The target is the addiction module toxin RelE from the Parcubacteria group.

Target sequence: MEIRNFSTDVDKFLESLEEITRSKVSKVLHMLIMVGNEIEMPYSKSLGGGLFELRISGKVPIRIIYCFHENCAILLHAFAKKTDRIAKRELDLAKRRQTAIS

Starting nanobody sequence, with each chain numbered sequentially: QLQLVETGGGLVKPGGSLRLSCVVSGFSILFQAMAWVRQAPGKELEWVSSISVLGASTYYEDSVKGRFTISTDNAKNTLYLQMSSLKPEDTAVYYCARVTSYDIRDLSSLDHWGQGTQVTVSS

Predicted structure:
């Protein structure tokens, strides 16, 4: 499975993370590369509508919303989780970006 | 202050080899798709090769397949293009570039080129 960023704001967010957190993100992304659409909890969760959430644990939890397109996982939106729920604005941005691909 | 610096170009005979390097500063290539492009004298810019996030996949323009190899060294934040079996048609200025969208083969998805390095293949 190949990984692609939807746009530069995704890679900029990931670059802004502390080294330890970037290493954890890299490990989860390698898991997605190896396992593809069979990835499951604790690393990934379905959000419905063809959207998925990569889950990176740590002091500041990281979430990456992605979808599958043409045998690629496209990272739509990455953010730090500040509450127990994904804020509607984060999910809505990911939905808009998913639509722009399809 | 993003900076991409290409080196490793030069004059080489047909059939020879060169390794181009692109040292990146101002951002990490760890989570970034990267590309090589080239421009021959009097010709339009041409996409050569791309490498996806974490190096999961590599892509090549048809005329360079089997002769060129794109790779990265994340510890050095450096992109490489190993060129072998060089032909006069490979003569160009070679640039490394950052990919800005999910279409990693499209020139319109590239930004932040370096100054380039000249490759000349001549007998």
């Amino acid at each position: 499975m190949e990984i692609r960023n939807f746009s530069t704001d995704v890679d900029k967010f990931l670059e802004s993370l502390e080294e330890i957190t970037r290493s954890k993100v890299s490990k989860v992304l390698h898991m997605l590369i190896m396992v593809g659409n069979e990835i499951e909890m604790p690393y990934s969760k379905s959000l419905g509508g063809g959207l998925f959430e990569l889950r990176i644990s740590g002091k500041v939890p990281i979430r990456i919303i992605y979808c599958f397109h043409e045998n690629c996982a496209i990272l739509l939106h990455a953010f730090a989780k500040k509450t127990d729920r994904i804020a509607k604005r984060e999910l809505d941005l990911a939905k808009r970006r998913q639509t722009a691909i399809s | 202050q993003l900076q991409l610096v290409e080196t490793g170009g030069g004059l080489v005979k047909p059939g020879g080899s060169l390794r181009l390097s692109c040292v990146v500063s101002g951002f990490s290539i760890l989570f970034q798709a990267m590309a090589w492009v080239r421009q021959a004298p009097g010709k339009e810019l041409e996409w050569v090769s791309s490498i996806s996030v974490l190096g999961a996949s590599t892509y090549y323009e048809d005329s360079v397949k089997g002769r060129f190899t794109i790779s990265t060294d994340n510890a050095k934040n450096t992109l490489y293009l190993q060129m072998s079996s060089l032909k006069p048609e490979d003569t160009a200025v070679y640039y490394c570039a950052r990919v800005t969208s999910y279409d990693i083969r499209d020139l319109s998805s590239l930004d932040h080129w370096g100054q380039g390095t000249q490759v000349t293949v001549s007998s």

Every structure here is predicted, and every binding outcome is computed from those structures rather than measured.

## Design 1: Y102M

Would swapping the starting nanobody for the Y102M variant improve predicted binding?

Result: Yes, an improvement, and Y102M is carried forward. In CDR3, methionine keeps tyrosine's contacts with target F6, I74 and I101 and its backbone hydrogen bond to R4, although this model lacks the backbone bond to target N5. A flexible, nonpolar side chain may fit this hydrophobic patch more easily than a rigid ring.

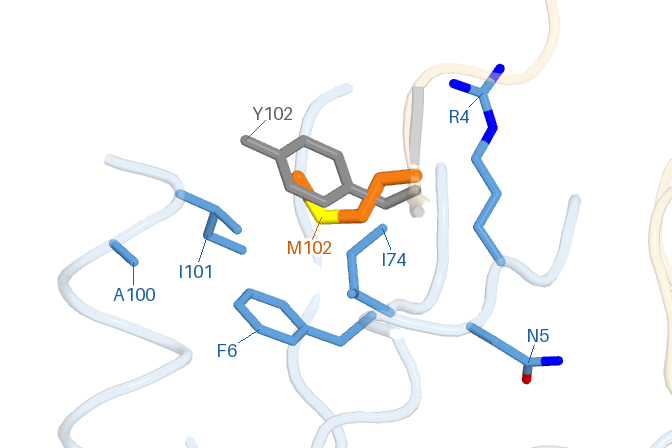
Y102M with target R4, N5, F6, I74 and I101, showing the old side chain in gray, the new in orange and target residues in blue. In every panel, a dashed line is a polar contact in that particular model; the text goes by what most predictions agree on, which may be fewer bonds.

## Design 2: L54Y

The budget covers only variants predicted to improve binding. Does L54Y qualify?

Result: It doesn't; predicted binding falls sharply. Binder L54, in CDR2, rests against L29, H30 and I33 on a target helix. With tyrosine, the nanobody cannot be placed reliably, perhaps because the ring is too bulky for that surface.

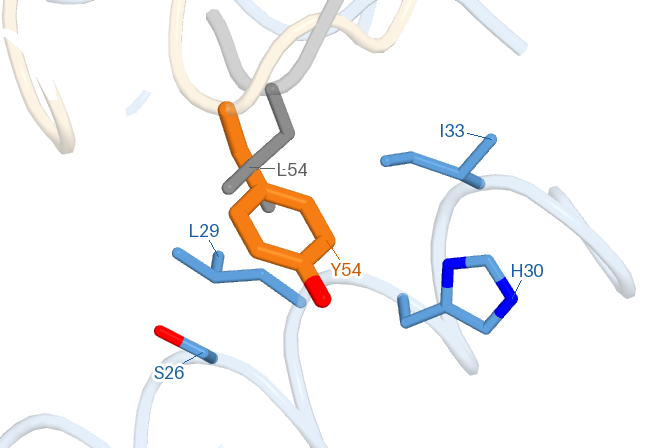
L54Y beside target S26, L29, H30 and I33.

## Design 3: Y59N

Is predicted binding better after Y59N, or not?

Result: It's far worse. Binder Y59, in CDR2, lies against target E2 and hydrogen-bonds to E2 and R4. The variant has no dependable binding arrangement. Asparagine can form hydrogen bonds too, but is probably too short to reach these partners.

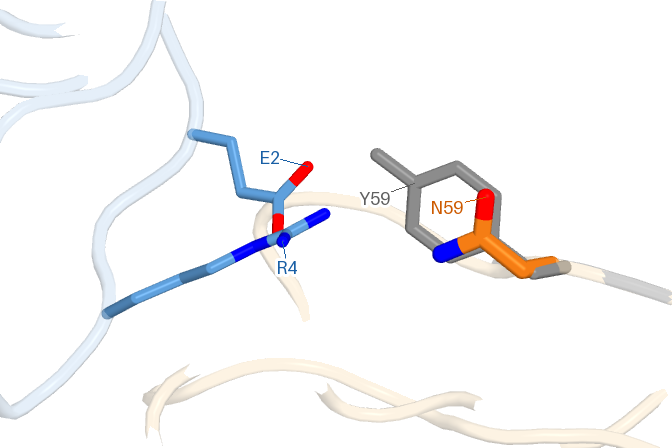
Y59N with target E2 and R4.

## Design 4: L54N

Would trading the running best for the L54N variant strengthen modelled binding?

Result: No, a large setback. Leucine's contacts with target L29, H30 and I33 give way to an uncertain placement. Asparagine is similar in size but polar, which suggests that this spot needs hydrophobic character.

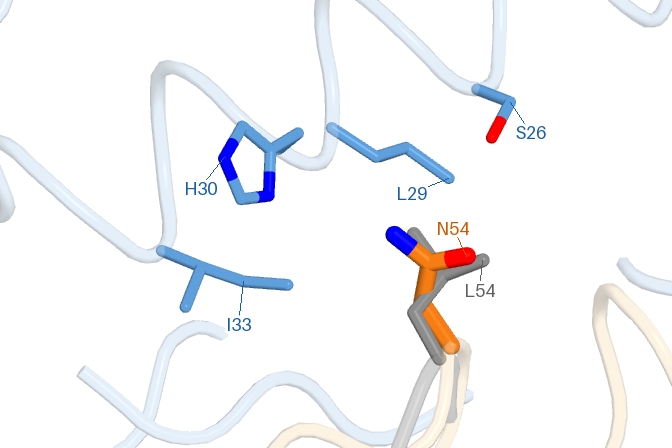
L54N near target S26, L29, H30 and I33.

## Design 5: S101I

If only predicted gains earn a place, does S101I qualify?

Result: It doesn't; expected binding drops steeply. Binder S101, in CDR3, only grazes target N5 and F6, yet isoleucine leaves no trustworthy model of the complex. Its branched bulk may disturb the loop beside binder M102.

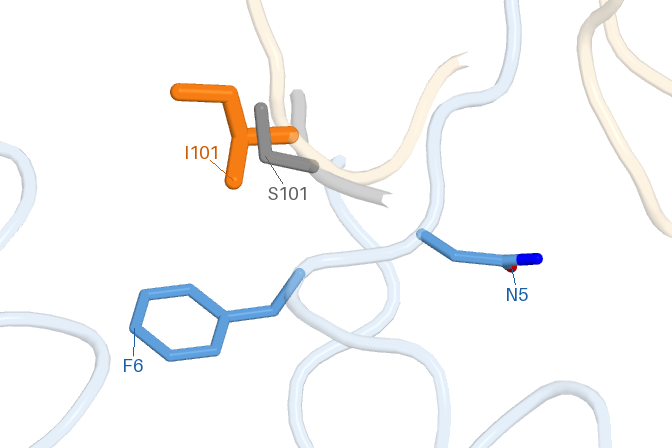
S101I alongside target N5 and F6.

## Design 6: I104D

Is computed binding better after I104D?

Result: No, it's much worse. Binder I104, in CDR3, leans on target R4. Aspartate might seem a natural partner for arginine, but no reliable complex emerges. Nonpolar contact with the arginine's long side chain may matter more than an opposite charge.

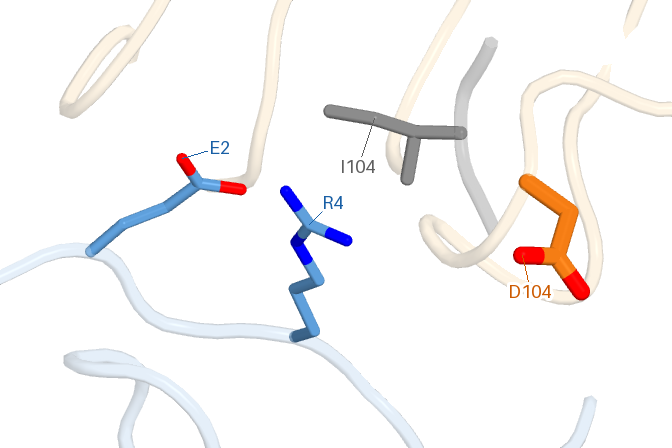
I104D overlaid on the earlier design's pose, with target E2 and R4.

## Design 7: L54F

Would the L54F variant be a predicted improvement on the running best?

Result: No, a major setback. Leucine fits against target L29, H30 and I33, whereas phenylalanine leaves the docking unresolved. Both are hydrophobic, so shape probably matters too, as the tyrosine replacement also suggests.

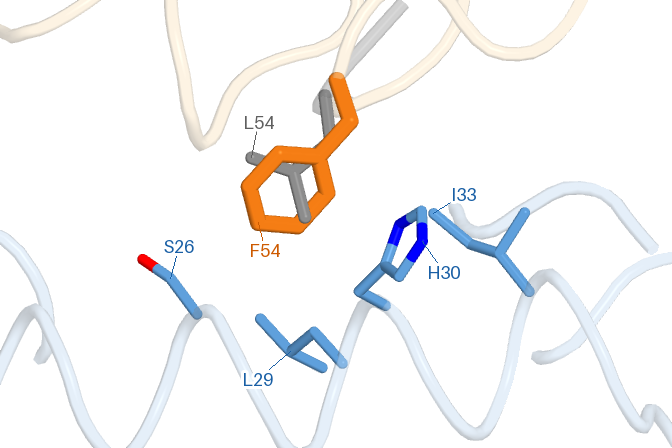
L54F with target S26, L29, H30 and I33.

## Design 8: F31W

With funds only for better predicted binders, does F31W qualify?

Result: It doesn't; modelled binding goes far down. Binder F31, in CDR1, nestles among target L14, R22, V25, S26 and L29 and makes a backbone hydrogen bond to N5. The tryptophan variant finds no convincing placement, plausibly because its larger ring overfills this pocket.

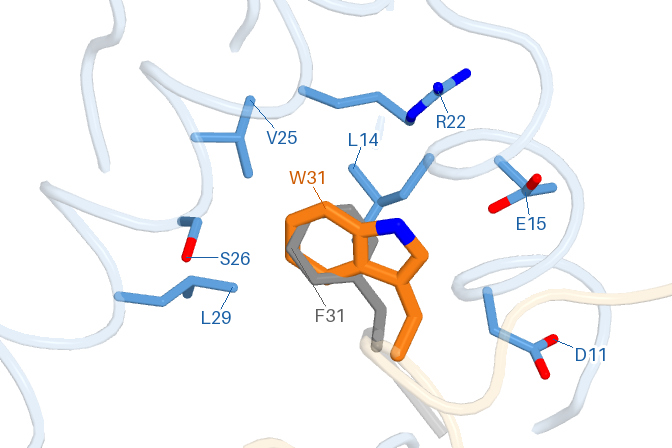
F31W amid target L14, R22, V25, S26 and L29.

## Design 9: S28G

After S28G, is predicted binding better or not?

Result: Better, yes, and S28G joins Y102M in the running best. Binder S28, in CDR1, has a backbone hydrogen bond to target E15, which glycine merely brushes. However, binder L30 and F31 gain backbone hydrogen bonds to E15, and F31 now also rests against it. Glycine's flexibility may let the loop settle around the glutamate.

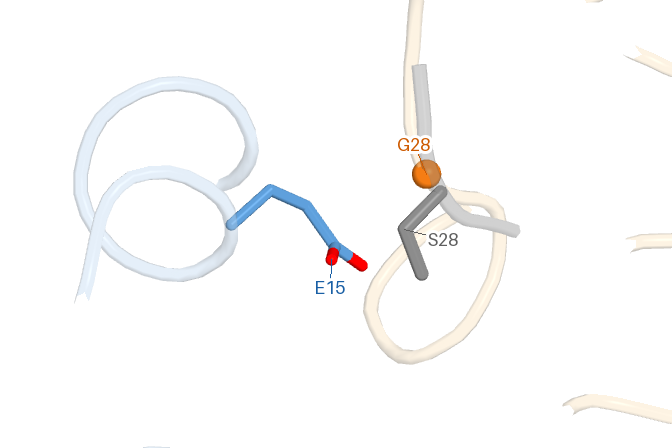
S28G next to target E15.

## Design 10: Y59R

Would swapping the running best for the Y59R variant improve expected binding?

Result: No, a severe setback. Tyrosine hydrogen-bonds to target E2 and R4, while the arginine variant cannot be positioned with confidence. A positive charge could suit E2 but repel R4. Taken with Y59N, this suggests that tyrosine's reach and neutral hydroxyl suit the pair.

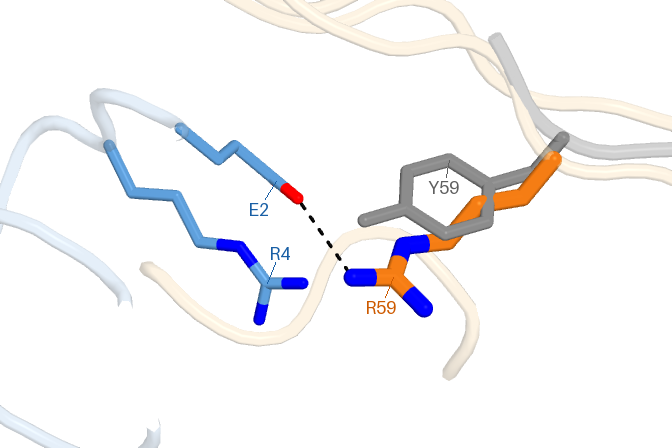
Y59R beside target E2 and R4.

## Design 11: S57V

Only a predicted gain justifies the expense. Does S57V qualify?

Result: It doesn't; computed binding is about flat, so serine stays. Binder S57, in CDR2, touches target E2 and hydrogen-bonds to it. Valine keeps the contact without the bond, implying that the bond is dispensable or that nonpolar contact compensates.

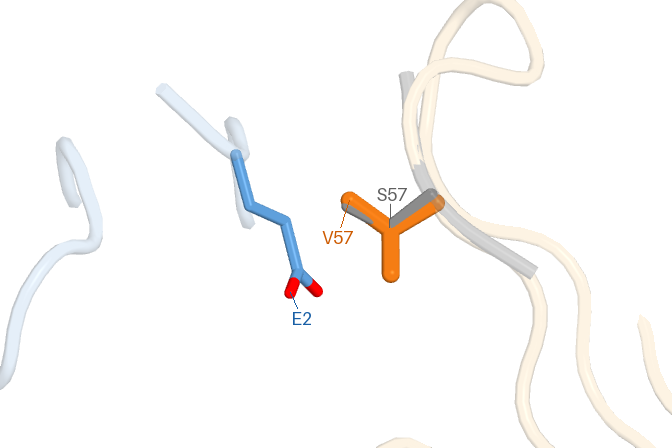
S57V with target E2.

## Design 12: L54R

Is modelled binding better after L54R, or not?

Result: It's far worse. Leucine's fit against target L29, H30 and I33 is replaced by no clear binding mode. A long, charged side chain probably suits this largely hydrophobic surface poorly.

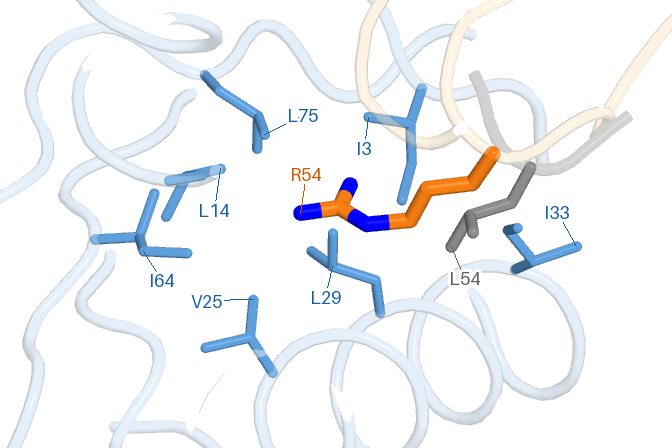
L54R overlaid on the earlier design's pose, with target I3, L14, V25, L29, I33, I64 and L75.

## Design 13: Q32T

Would moving from the running best to the Q32T variant raise predicted affinity?

Result: Yes, an improvement, and Q32T is kept alongside Y102M and S28G. Binder Q32, in CDR1, hydrogen-bonds to target D11 in the starting design but only skims it in the running best. Threonine makes a hydrogen bond to D11, perhaps because its shorter, less mobile side chain holds a donor in the right place.

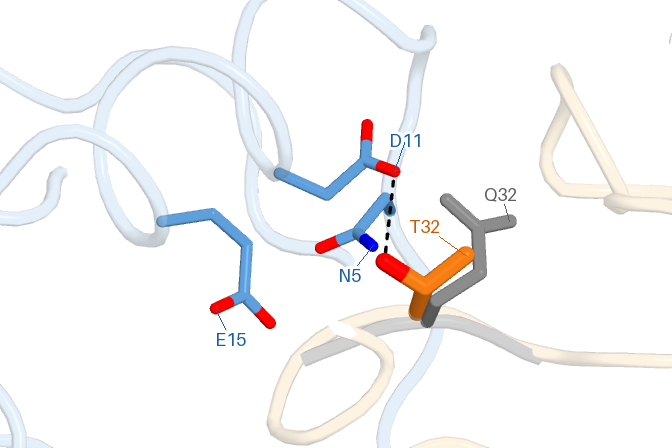
Q32T near target N5, D11 and E15.

## Design 14: F31D

On a budget reserved for predicted improvements, does F31D qualify?

Result: It doesn't; expected binding plunges. Binder F31 contacts target L14, E15, R22, V25, S26 and L29, with backbone hydrogen bonds to N5 and E15. Aspartate yields no credible arrangement. It would likely underfill the pocket and bring negative charge close to target E15.

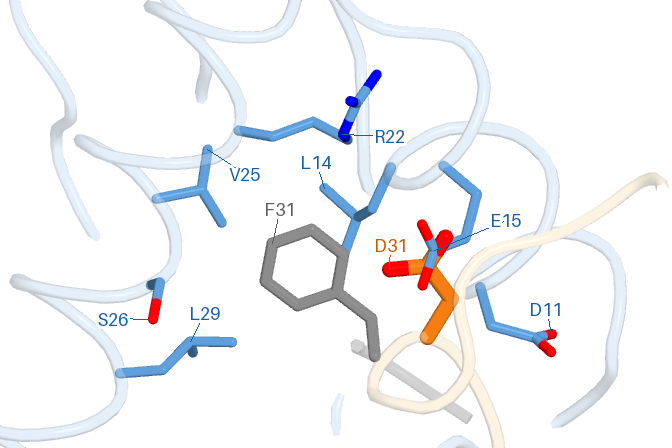
F31D overlaid on the earlier design's pose, with target D11, L14, E15, R22, V25, S26 and L29.

## Design 15: S57Y

Is binding predicted to be better after S57Y?

Result: No, it's worse. Serine's contact and hydrogen bond with target E2 are lost, and the nanobody sits differently, with tyrosine against target K27. Since valine is tolerated here, the ring's size is the likelier problem.

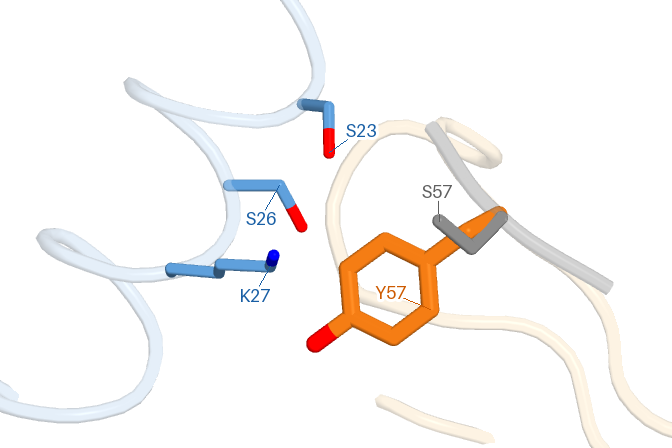
S57Y with target S23, S26 and K27, the old binder overlaid on the variant's pose.

## Design 16: S101Y

Would exchanging the running best for the S101Y variant improve computed binding?

Result: No, a large setback. Like serine, tyrosine makes only glancing contact with target N5 and F6. Elsewhere, hydrogen bonds from binder S57 to target E2 and from binder Y59 to target R4 disappear. Binder R98 gains contact with target T8 and no longer sits near the like charge of target K12, which evidently does not compensate. As with isoleucine, extra bulk may distort CDR3.

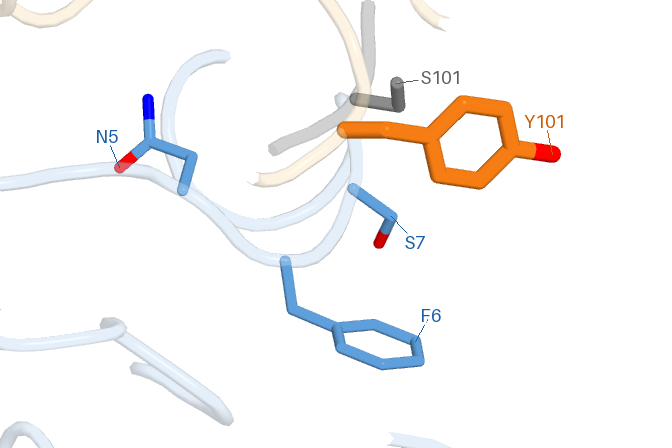
S101Y beside target N5, F6 and S7.

## Design 17: R98N

The budget stretches only to variants expected to bind better. Does R98N qualify?

Result: It doesn't; predicted binding falls a long way. Binder R98, in CDR3, lies close to target K12, and both are positive. Asparagine removes that pairing but has no consistent target contact, and the nanobody docks differently. The contacts do not explain the loss, though arginine might support the loop's shape.

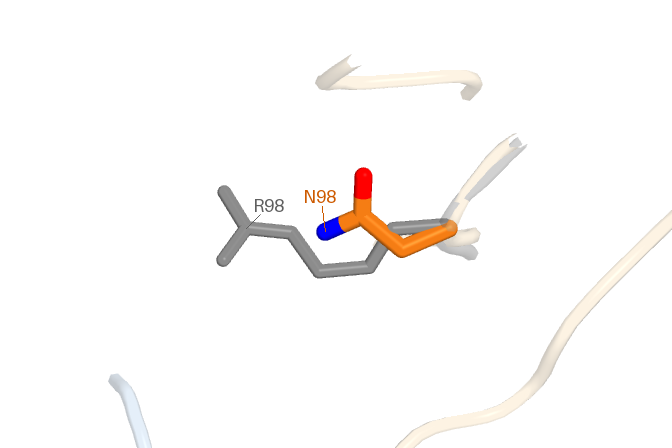
R98N, with the old binder overlaid on the variant's pose and no target residue near enough to draw.

## What the predictions favor

The best design overall is Design 13, which combines S28G, Q32T and Y102M. Its predicted binding is far better than the starting nanobody's, and its interface is modelled with moderate confidence.

Final sequence: QLQLVETGGGLVKPGGSLRLSCVVSGFGILFTAMAWVRQAPGKELEWVSSISVLGASTYYEDSVKGRFTISTDNAKNTLYLQMSSLKPEDTAVYYCARVTSMDIRDLSSLDHWGQGTQVTVSS

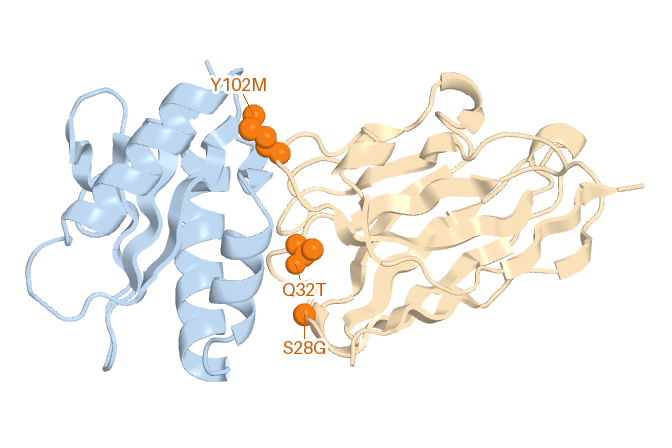
The whole final complex, with the target in pale blue, the binder in pale orange and the side chains that differ from the start as orange spheres.

The predictions favor well-fitted hydrophobic side chains at the core of the interface: binder F31 in the pocket around target L14, V25 and L29, binder L54 against target L29, H30 and I33, and flexible binder M102 against target F6, I74 and I101. Binder I104 adds nonpolar contact with target R4.

Around these, they favor well-placed hydrogen bonds. Binder Y59 bridges target E2 and R4, binder T32 reaches target D11, and glycine at binder position 28 appears to help the CDR1 backbone engage target E15. In the final model, binder M102 also makes backbone bonds to target R4 and N5.

They disfavor aromatic, polar or charged replacements at binder position 54, tryptophan or aspartate at 31, asparagine or arginine at 59, and aspartate at 104. Positions 57 and 101 are best kept small, and R98 fares far better than asparagine despite the like charge nearby.